The starting design is an antibody Fv that sits against a bacterial colicin/pyocin immunity protein using all three of its heavy-chain CDR loops. They gather around the target's Tyr49 and reach out to the acidic side chains nearby.

Target sequence: MNNKMDRNELIELVKKILDCEGTEEEVDEMISKLEQNVIDPDISDYIYYDDLTPEQIVDKALAYKPILL

Starting design: VH: QVQLQQSGPRLVRPSQTLSLTCAISGDSVTSKKVYWSWIRQSPSRGLEWLGRTAYASEWRNDYAVSVKSRITVNPDTSRNQFTLQLNSVTPEDTALYYCARQHLPLRGPGKGYLDYWGQGTLVTVSS VL: QSALTQPASVSGSPGQSITISCTGTSSDIGGNGYVNWYQQHPDKAPKVLLYEDSRRASGVSSRFSGSKSGNTASLTISGLQAEDQADYHCSSFAGGTELVFGGGTKLTVL

Every structure and binding effect here comes from computation, not experiment. Antibody residues are marked heavy or light, and numbering runs sequentially along each chain. Each mutant is built on, and compared with, the best design so far, called the parent.

What happens with glutamine in place of heavy Leu106, which rests against target Cys20?

Result: The mutant is predicted to bind more weakly. Its pose is too uncertain to read, though losing a nonpolar contact may contribute.

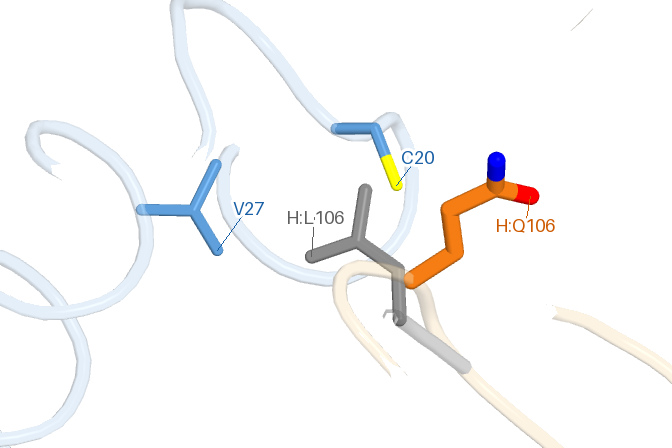
Glutamine in place of heavy Leu106 near target Cys20 and Val27, with the old side chain gray, the new one orange and target residues blue. Each close-up shows one of several predicted models, with close polar atoms joined by dashes; the discussion ignores those that don't recur across predictions.

What about glycine in place of heavy Lys33, plus alanine in place of heavy Gly108? The lysine forms a salt bridge with target Asp28, lies against Tyr48 and hydrogen-bonds to Tyr49 through its own backbone. The glycine grazes target Ile47.

Result: Predicted binding is about the same, so the parent stays. Heavy Gly33 keeps the backbone bond, while heavy Ala108 finds no lasting contact. Heavy Ser57 gains a backbone bond to target Asp45, and heavy His103 loses its bond to target Glu24. The salt bridge seems dispensable in this combination.

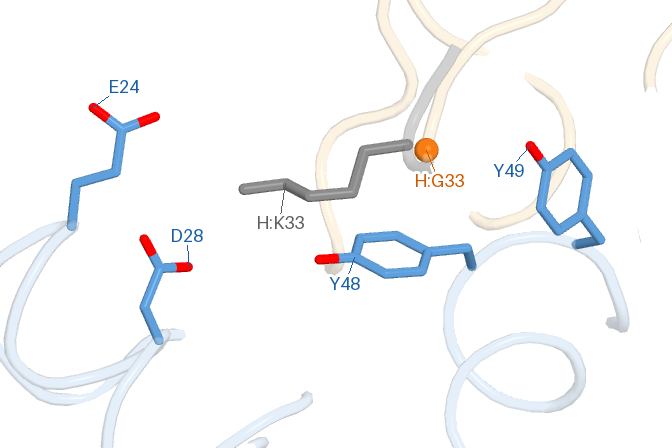
Glycine in place of heavy Lys33, with target Glu24, Asp28, Tyr48 and Tyr49.

How do leucines fare in place of heavy Val34 and heavy Ser57? The valine's backbone hydrogen-bonds to target Tyr49, and the serine bonds to target Asp42.

Result: This pair is predicted to bind more weakly, with no reliable pose. Leucine has no hydroxyl to offer the aspartate, but either substitution could be responsible.

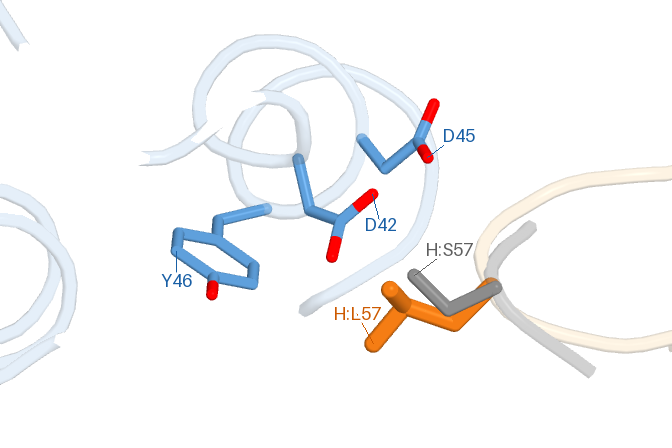
Leucine in place of heavy Ser57, with target Asp42, Asp45 and Tyr46.

What does leucine do in place of heavy Lys33, the partner of target Asp28, Tyr48 and Tyr49?

Result: Weaker binding is predicted, and the new contacts are unclear. Since the glycine mutant does without the charge, the trouble may be a branched, nonpolar group beside acidic residues.

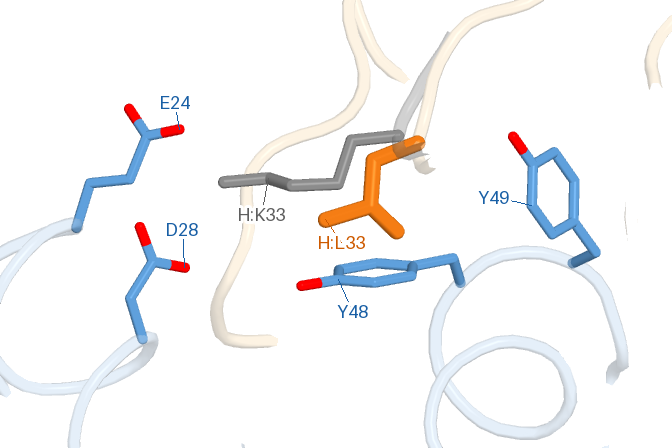
Leucine in place of heavy Lys33, laid onto the parent's pose, with target Glu24, Asp28, Tyr48 and Tyr49.

What follows from threonine in place of heavy Arg60 and tryptophan in place of heavy Arg107? The first arginine leans on target Tyr49 and pairs with Asp50. The second touches target Leu18 and Cys20 and bonds to the Leu18 backbone.

Result: The mutant is expected to bind more weakly. Without a dependable pose, the loss of a salt bridge cannot be separated from the bulk of the new ring.

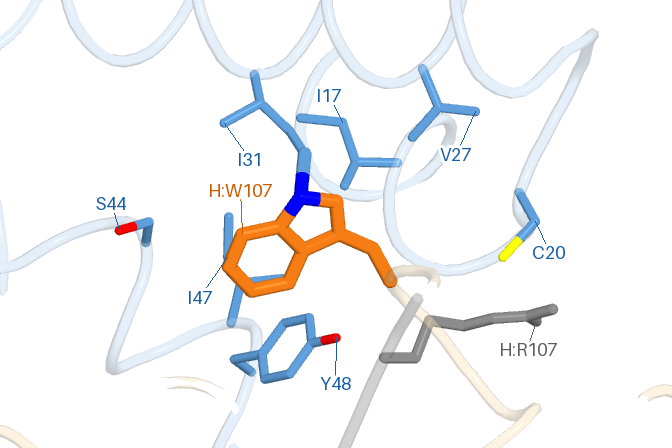
Tryptophan in place of heavy Arg107, with target Ile17, Cys20, Val27, Ile47 and Tyr48.

And isoleucines in place of heavy Lys33 and heavy Ala56? The lysine meets target Asp28, Tyr48 and Tyr49, while the alanine fits against target Asp45 and Tyr49.

Result: Predicted binding weakens, and the pose is unresolved. This echoes leucine at heavy position 33, although crowding at heavy position 56 is also plausible.

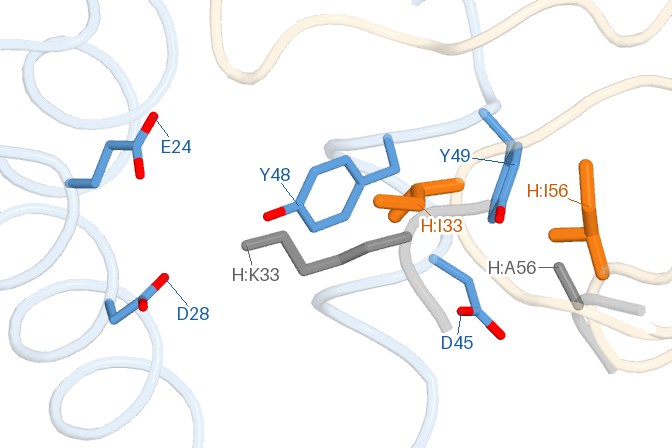
Isoleucines in place of heavy Lys33 and Ala56, with target Asp28, Asp45, Tyr48 and Tyr49.

What changes with phenylalanine in place of heavy Tyr35, which sits against target Tyr49?

Result: The mutant is predicted to bind more weakly. Only a hydroxyl is removed, which suggests that it matters, but there is no trustworthy pose to show why.

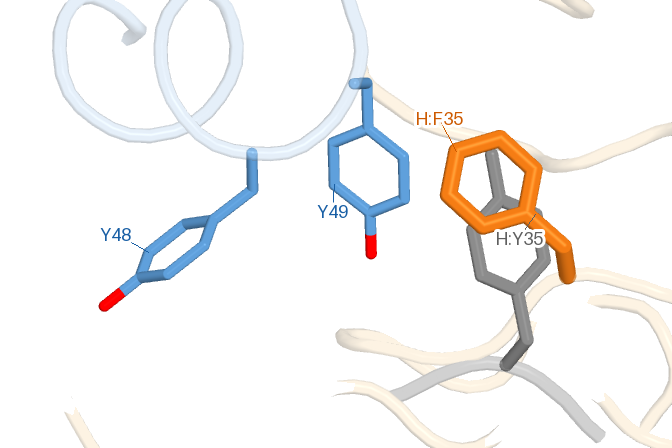
Phenylalanine in place of heavy Tyr35, with target Tyr48 and Tyr49.

How about leucine in place of heavy Ser31, which only brushes target Tyr49?

Result: Predicted binding hardly moves, and the parent is kept. Leucine makes the same glancing contact, probably too far out for its extra surface to count.

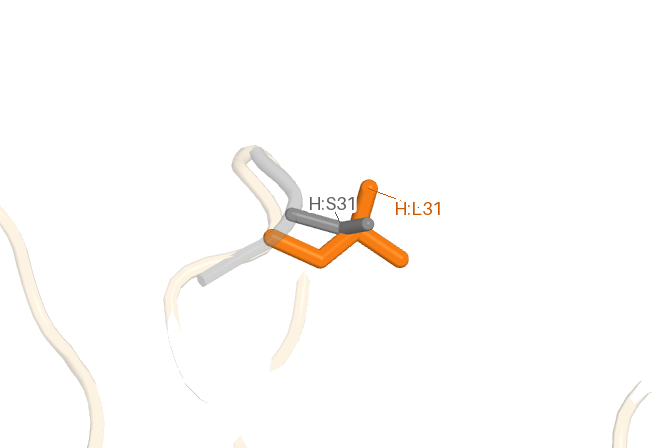
Leucine in place of heavy Ser31, with no target residue near enough to draw.

What comes of threonine in place of heavy Arg107, which touches target Leu18 and Cys20 and bonds to the Leu18 backbone?

Result: The mutant is predicted to bind about as tightly and is not carried forward. Threonine settles against target Ile47 and Tyr48, so new packing may offset the lost contacts.

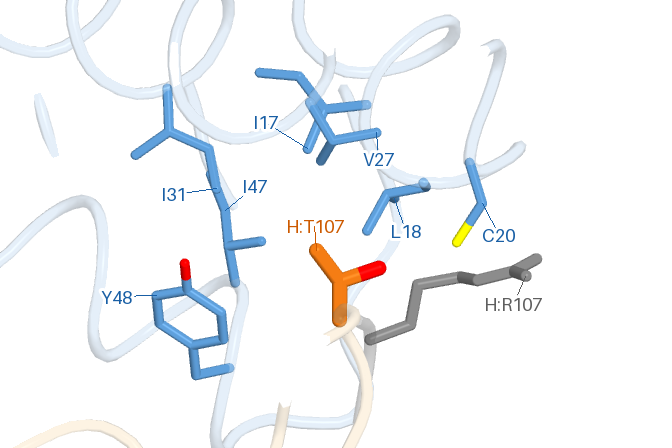
Threonine in place of heavy Arg107, with target Leu18, Cys20, Ile47 and Tyr48.

What about tyrosine in place of heavy Val34 with alanine in place of heavy Pro109? The valine's backbone bonds to target Tyr49, and the proline lies along target Tyr49, Asp50 and Asp51.

Result: Together they weaken predicted binding and leave the pose in doubt. Both mutants that enlarge heavy Val34 lose ground, hinting at limited room, but neither isolates that substitution.

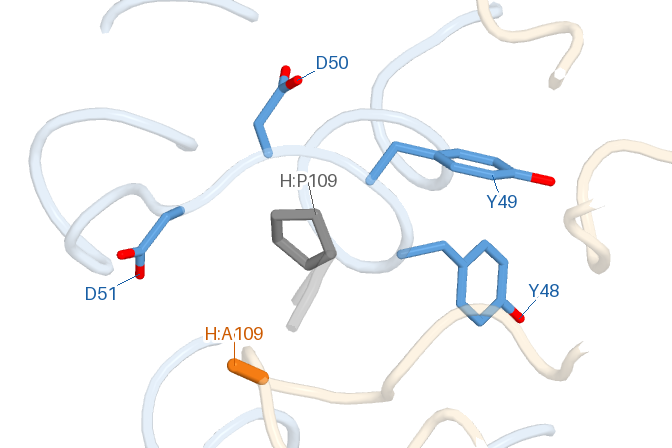
Alanine in place of heavy Pro109, laid onto the parent's pose, with target Tyr48, Tyr49, Asp50 and Asp51.

How does the design respond to histidine in place of heavy Lys32 and leucine in place of heavy Tyr55? The lysine forms a salt bridge with target Asp45, and the tyrosine skims target Tyr49.

Result: It is predicted to bind more weakly, with no clear placement. Mostly uncharged at neutral pH, histidine is probably a poorer partner for aspartate, though the missing tyrosine could also matter.

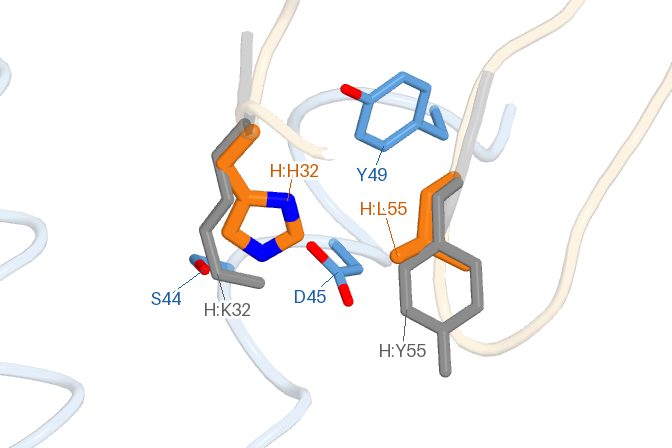
Histidine in place of heavy Lys32 and leucine in place of heavy Tyr55, laid onto the parent's pose, with target Ser44, Asp45 and Tyr49.

What does glycine do in place of heavy Pro109, the neighbor of target Tyr49, Asp50 and Asp51?

Result: Computed binding is essentially unchanged, so the parent remains. Glycine only grazes the target from Ile47 to Asp51, and heavy His103 loses its bond to target Glu24. Neither that bond nor the proline's packing appears essential here.

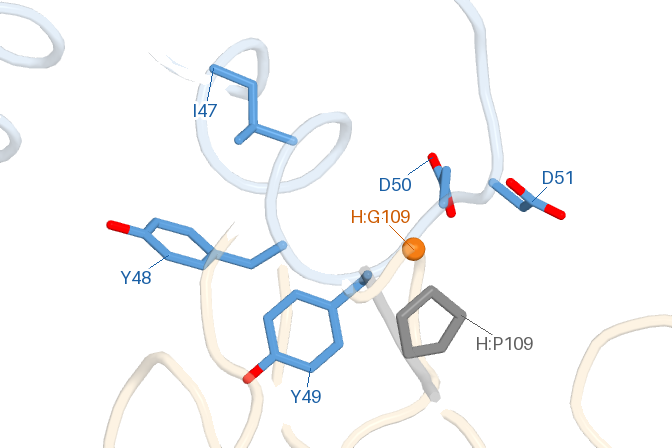
Glycine in place of heavy Pro109, with target Ile47 through Asp51.

What happens with arginine in place of heavy Leu106, which lies against target Cys20?

Result: This mutant is predicted to bind far more tightly and becomes the parent. The arginine hydrogen-bonds to the backbone of target Cys20 and Gly22 and rests against Val27. Light Arg55 joins in, bonding to the backbone of target Glu21 and Gly22.

Loops often leave backbone carbonyls exposed, and arginine carries hydrogen-bond donors on a long, positively charged side chain. Reach and charge may explain why it suits this acidic loop when the shorter, neutral glutamine does not.

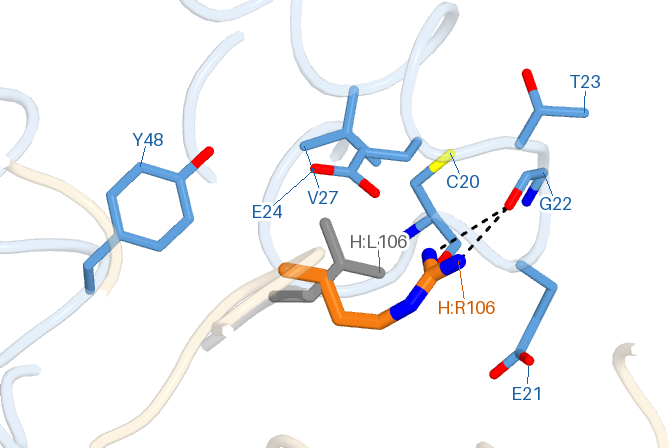
Arginine in place of heavy Leu106, with target Cys20, Glu21, Gly22 and Val27.

How does glycine fare in place of heavy Pro105, which in this parent presses against target Glu24?

Result: Much weaker binding is predicted. Glycine makes only faint contact with target Glu24 and Tyr48. Heavy His103 loses both its bond and its packing with target Glu24, and heavy Arg107 shifts from target Leu18 to Cys20. Proline restricts the backbone while glycine frees it, so the ring may hold CDR-H3 in shape for its neighbors.

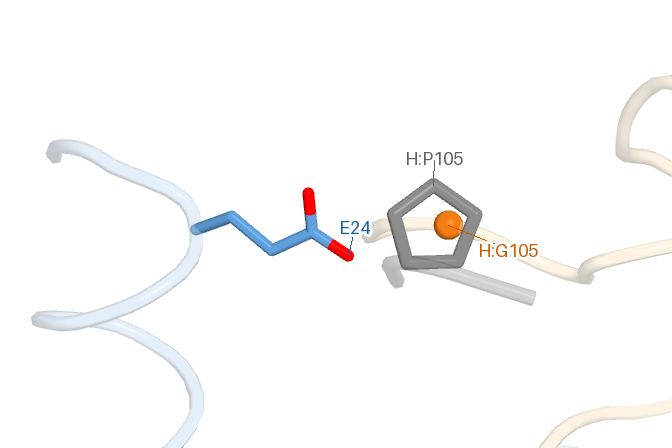
Glycine in place of heavy Pro105, with target Glu24.

What about arginine in place of heavy Ser31, plus asparagine in place of light Tyr34? The serine brushes target Tyr49, and the tyrosine has no consistent target contact.

Result: The mutant is predicted to bind far more weakly. Its pose is uncertain, and the sparse original contacts explain neither the drop nor which substitution causes it.

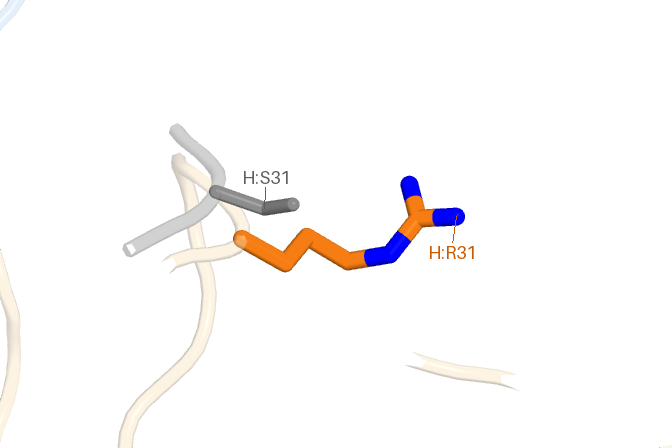
Arginine in place of heavy Ser31, with no target residue near enough to draw.

What comes of glycine in place of heavy Ser31 and proline in place of heavy Arg107? The serine grazes target Tyr49, while the arginine now lies against target Leu18 and Ile47.

Result: The pair is predicted to bind far more tightly, and both substitutions pass into the new parent. Heavy Pro107 nestles against target Leu18, Ile47 and Tyr48, while heavy Gly31 still scarcely reaches target Tyr49. Heavy Arg60 gains a bond to the backbone of target Tyr49, and heavy Pro109 loses its packing with that residue.

A compact, nonpolar ring plausibly suits this hydrophobic patch and stiffens the loop in a way threonine cannot. Neither substitution is tested alone, however, so the credit belongs to the pair.

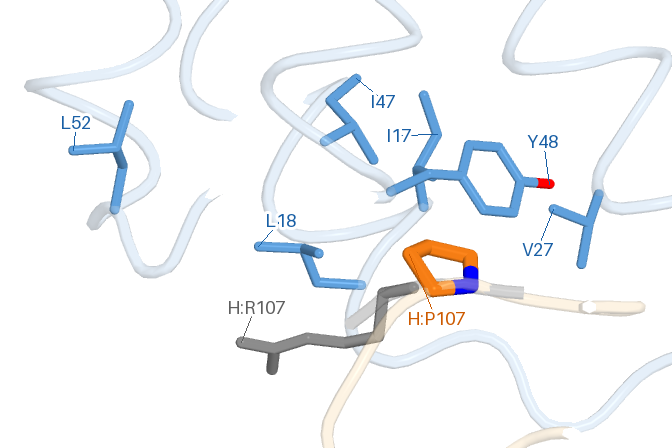
Proline in place of heavy Arg107, with target Ile17, Leu18, Val27, Ile47 and Tyr48.

What does isoleucine do in place of heavy Pro105, which rests on target Glu24?

Result: Predicted binding is much weaker. Isoleucine still sits against target Glu24, so the contacts do not explain the loss. Taken with the glycine mutant, it suggests that proline's backbone constraint is what counts.

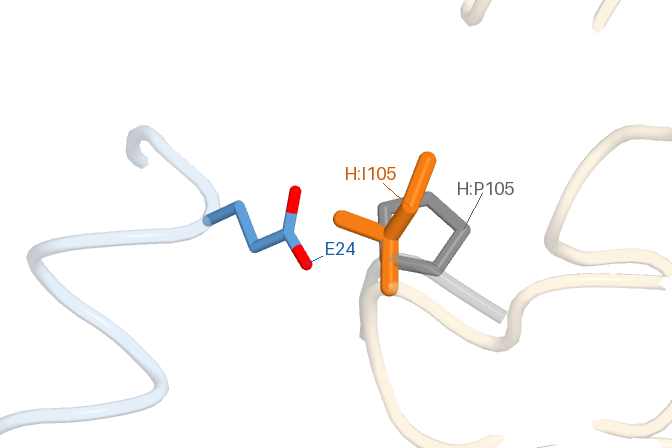
Isoleucine in place of heavy Pro105, with target Glu24.

How about lysine in place of heavy Arg60? The arginine leans on target Tyr49, bonds to its backbone and forms a salt bridge with target Asp50.

Result: The mutant is predicted to bind about as tightly, and the parent stands. Lysine keeps the packing and the salt bridge but drops the backbone bond, so a long, positive side chain seems sufficient.

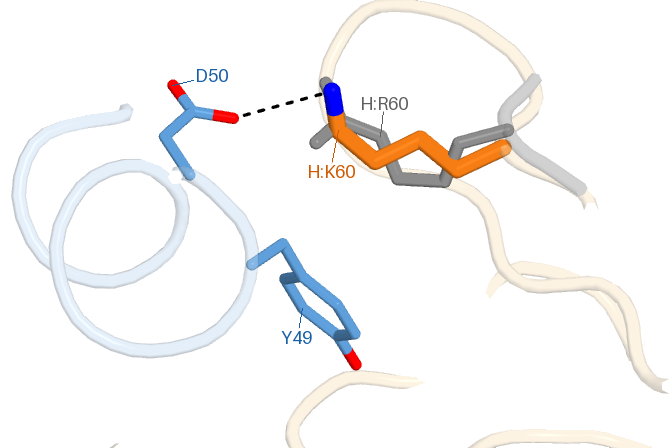
Lysine in place of heavy Arg60, with target Tyr49 and Asp50.

The best design overall has glycine in place of heavy Ser31, arginine in place of heavy Leu106 and proline in place of heavy Arg107. It is predicted to bind far more tightly than the start, with moderate confidence in the modelled interface.

Final design: VH: QVQLQQSGPRLVRPSQTLSLTCAISGDSVTGKKVYWSWIRQSPSRGLEWLGRTAYASEWRNDYAVSVKSRITVNPDTSRNQFTLQLNSVTPEDTALYYCARQHLPRPGPGKGYLDYWGQGTLVTVSS VL: QSALTQPASVSGSPGQSITISCTGTSSDIGGNGYVNWYQQHPDKAPKVLLYEDSRRASGVSSRFSGSKSGNTASLTISGLQAEDQADYHCSSFAGGTELVFGGGTKLTVL

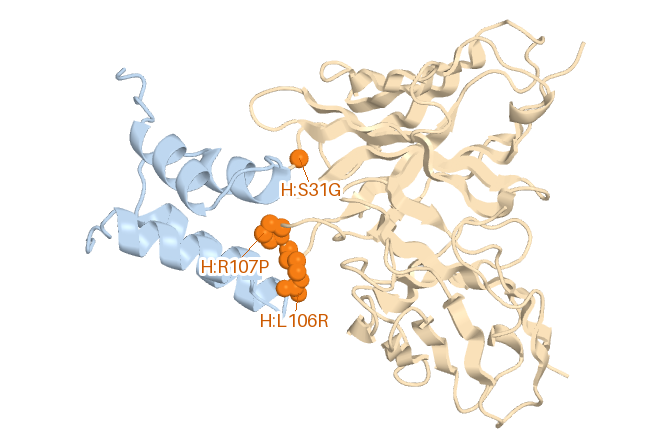
The whole final complex, with the target pale blue, the antibody pale orange and side chains that differ from the start as orange spheres.

So what does this target want from a binder? The predictions favor a close fit around target Tyr49, supplied by heavy Tyr35, Ala54, Ala56 and Leu104 and by the backbone of heavy Lys33 and Val34. Around that core, positive and polar groups meet the acids: heavy Lys32 pairs with target Asp45, heavy Ser57 with target Asp42, and either arginine or lysine at heavy position 60 with target Asp50.

The strongest preferences that single substitutions reveal lie in CDR-H3: proline at heavy position 105, probably for shape, and arginine at heavy position 106, which joins light Arg55 in bonding to the target backbone from Cys20 to Gly22. Proline at heavy position 107, against target Leu18, Ile47 and Tyr48, is favored in combination with heavy Gly31.

The predictions argue against branched, nonpolar side chains at heavy position 33, removing the hydroxyl of heavy Tyr35, glutamine at heavy position 106 and replacing heavy Pro105. Extra bulk at heavy positions 34, 56 and 57 also looks unfavorable, though that evidence comes only from paired substitutions.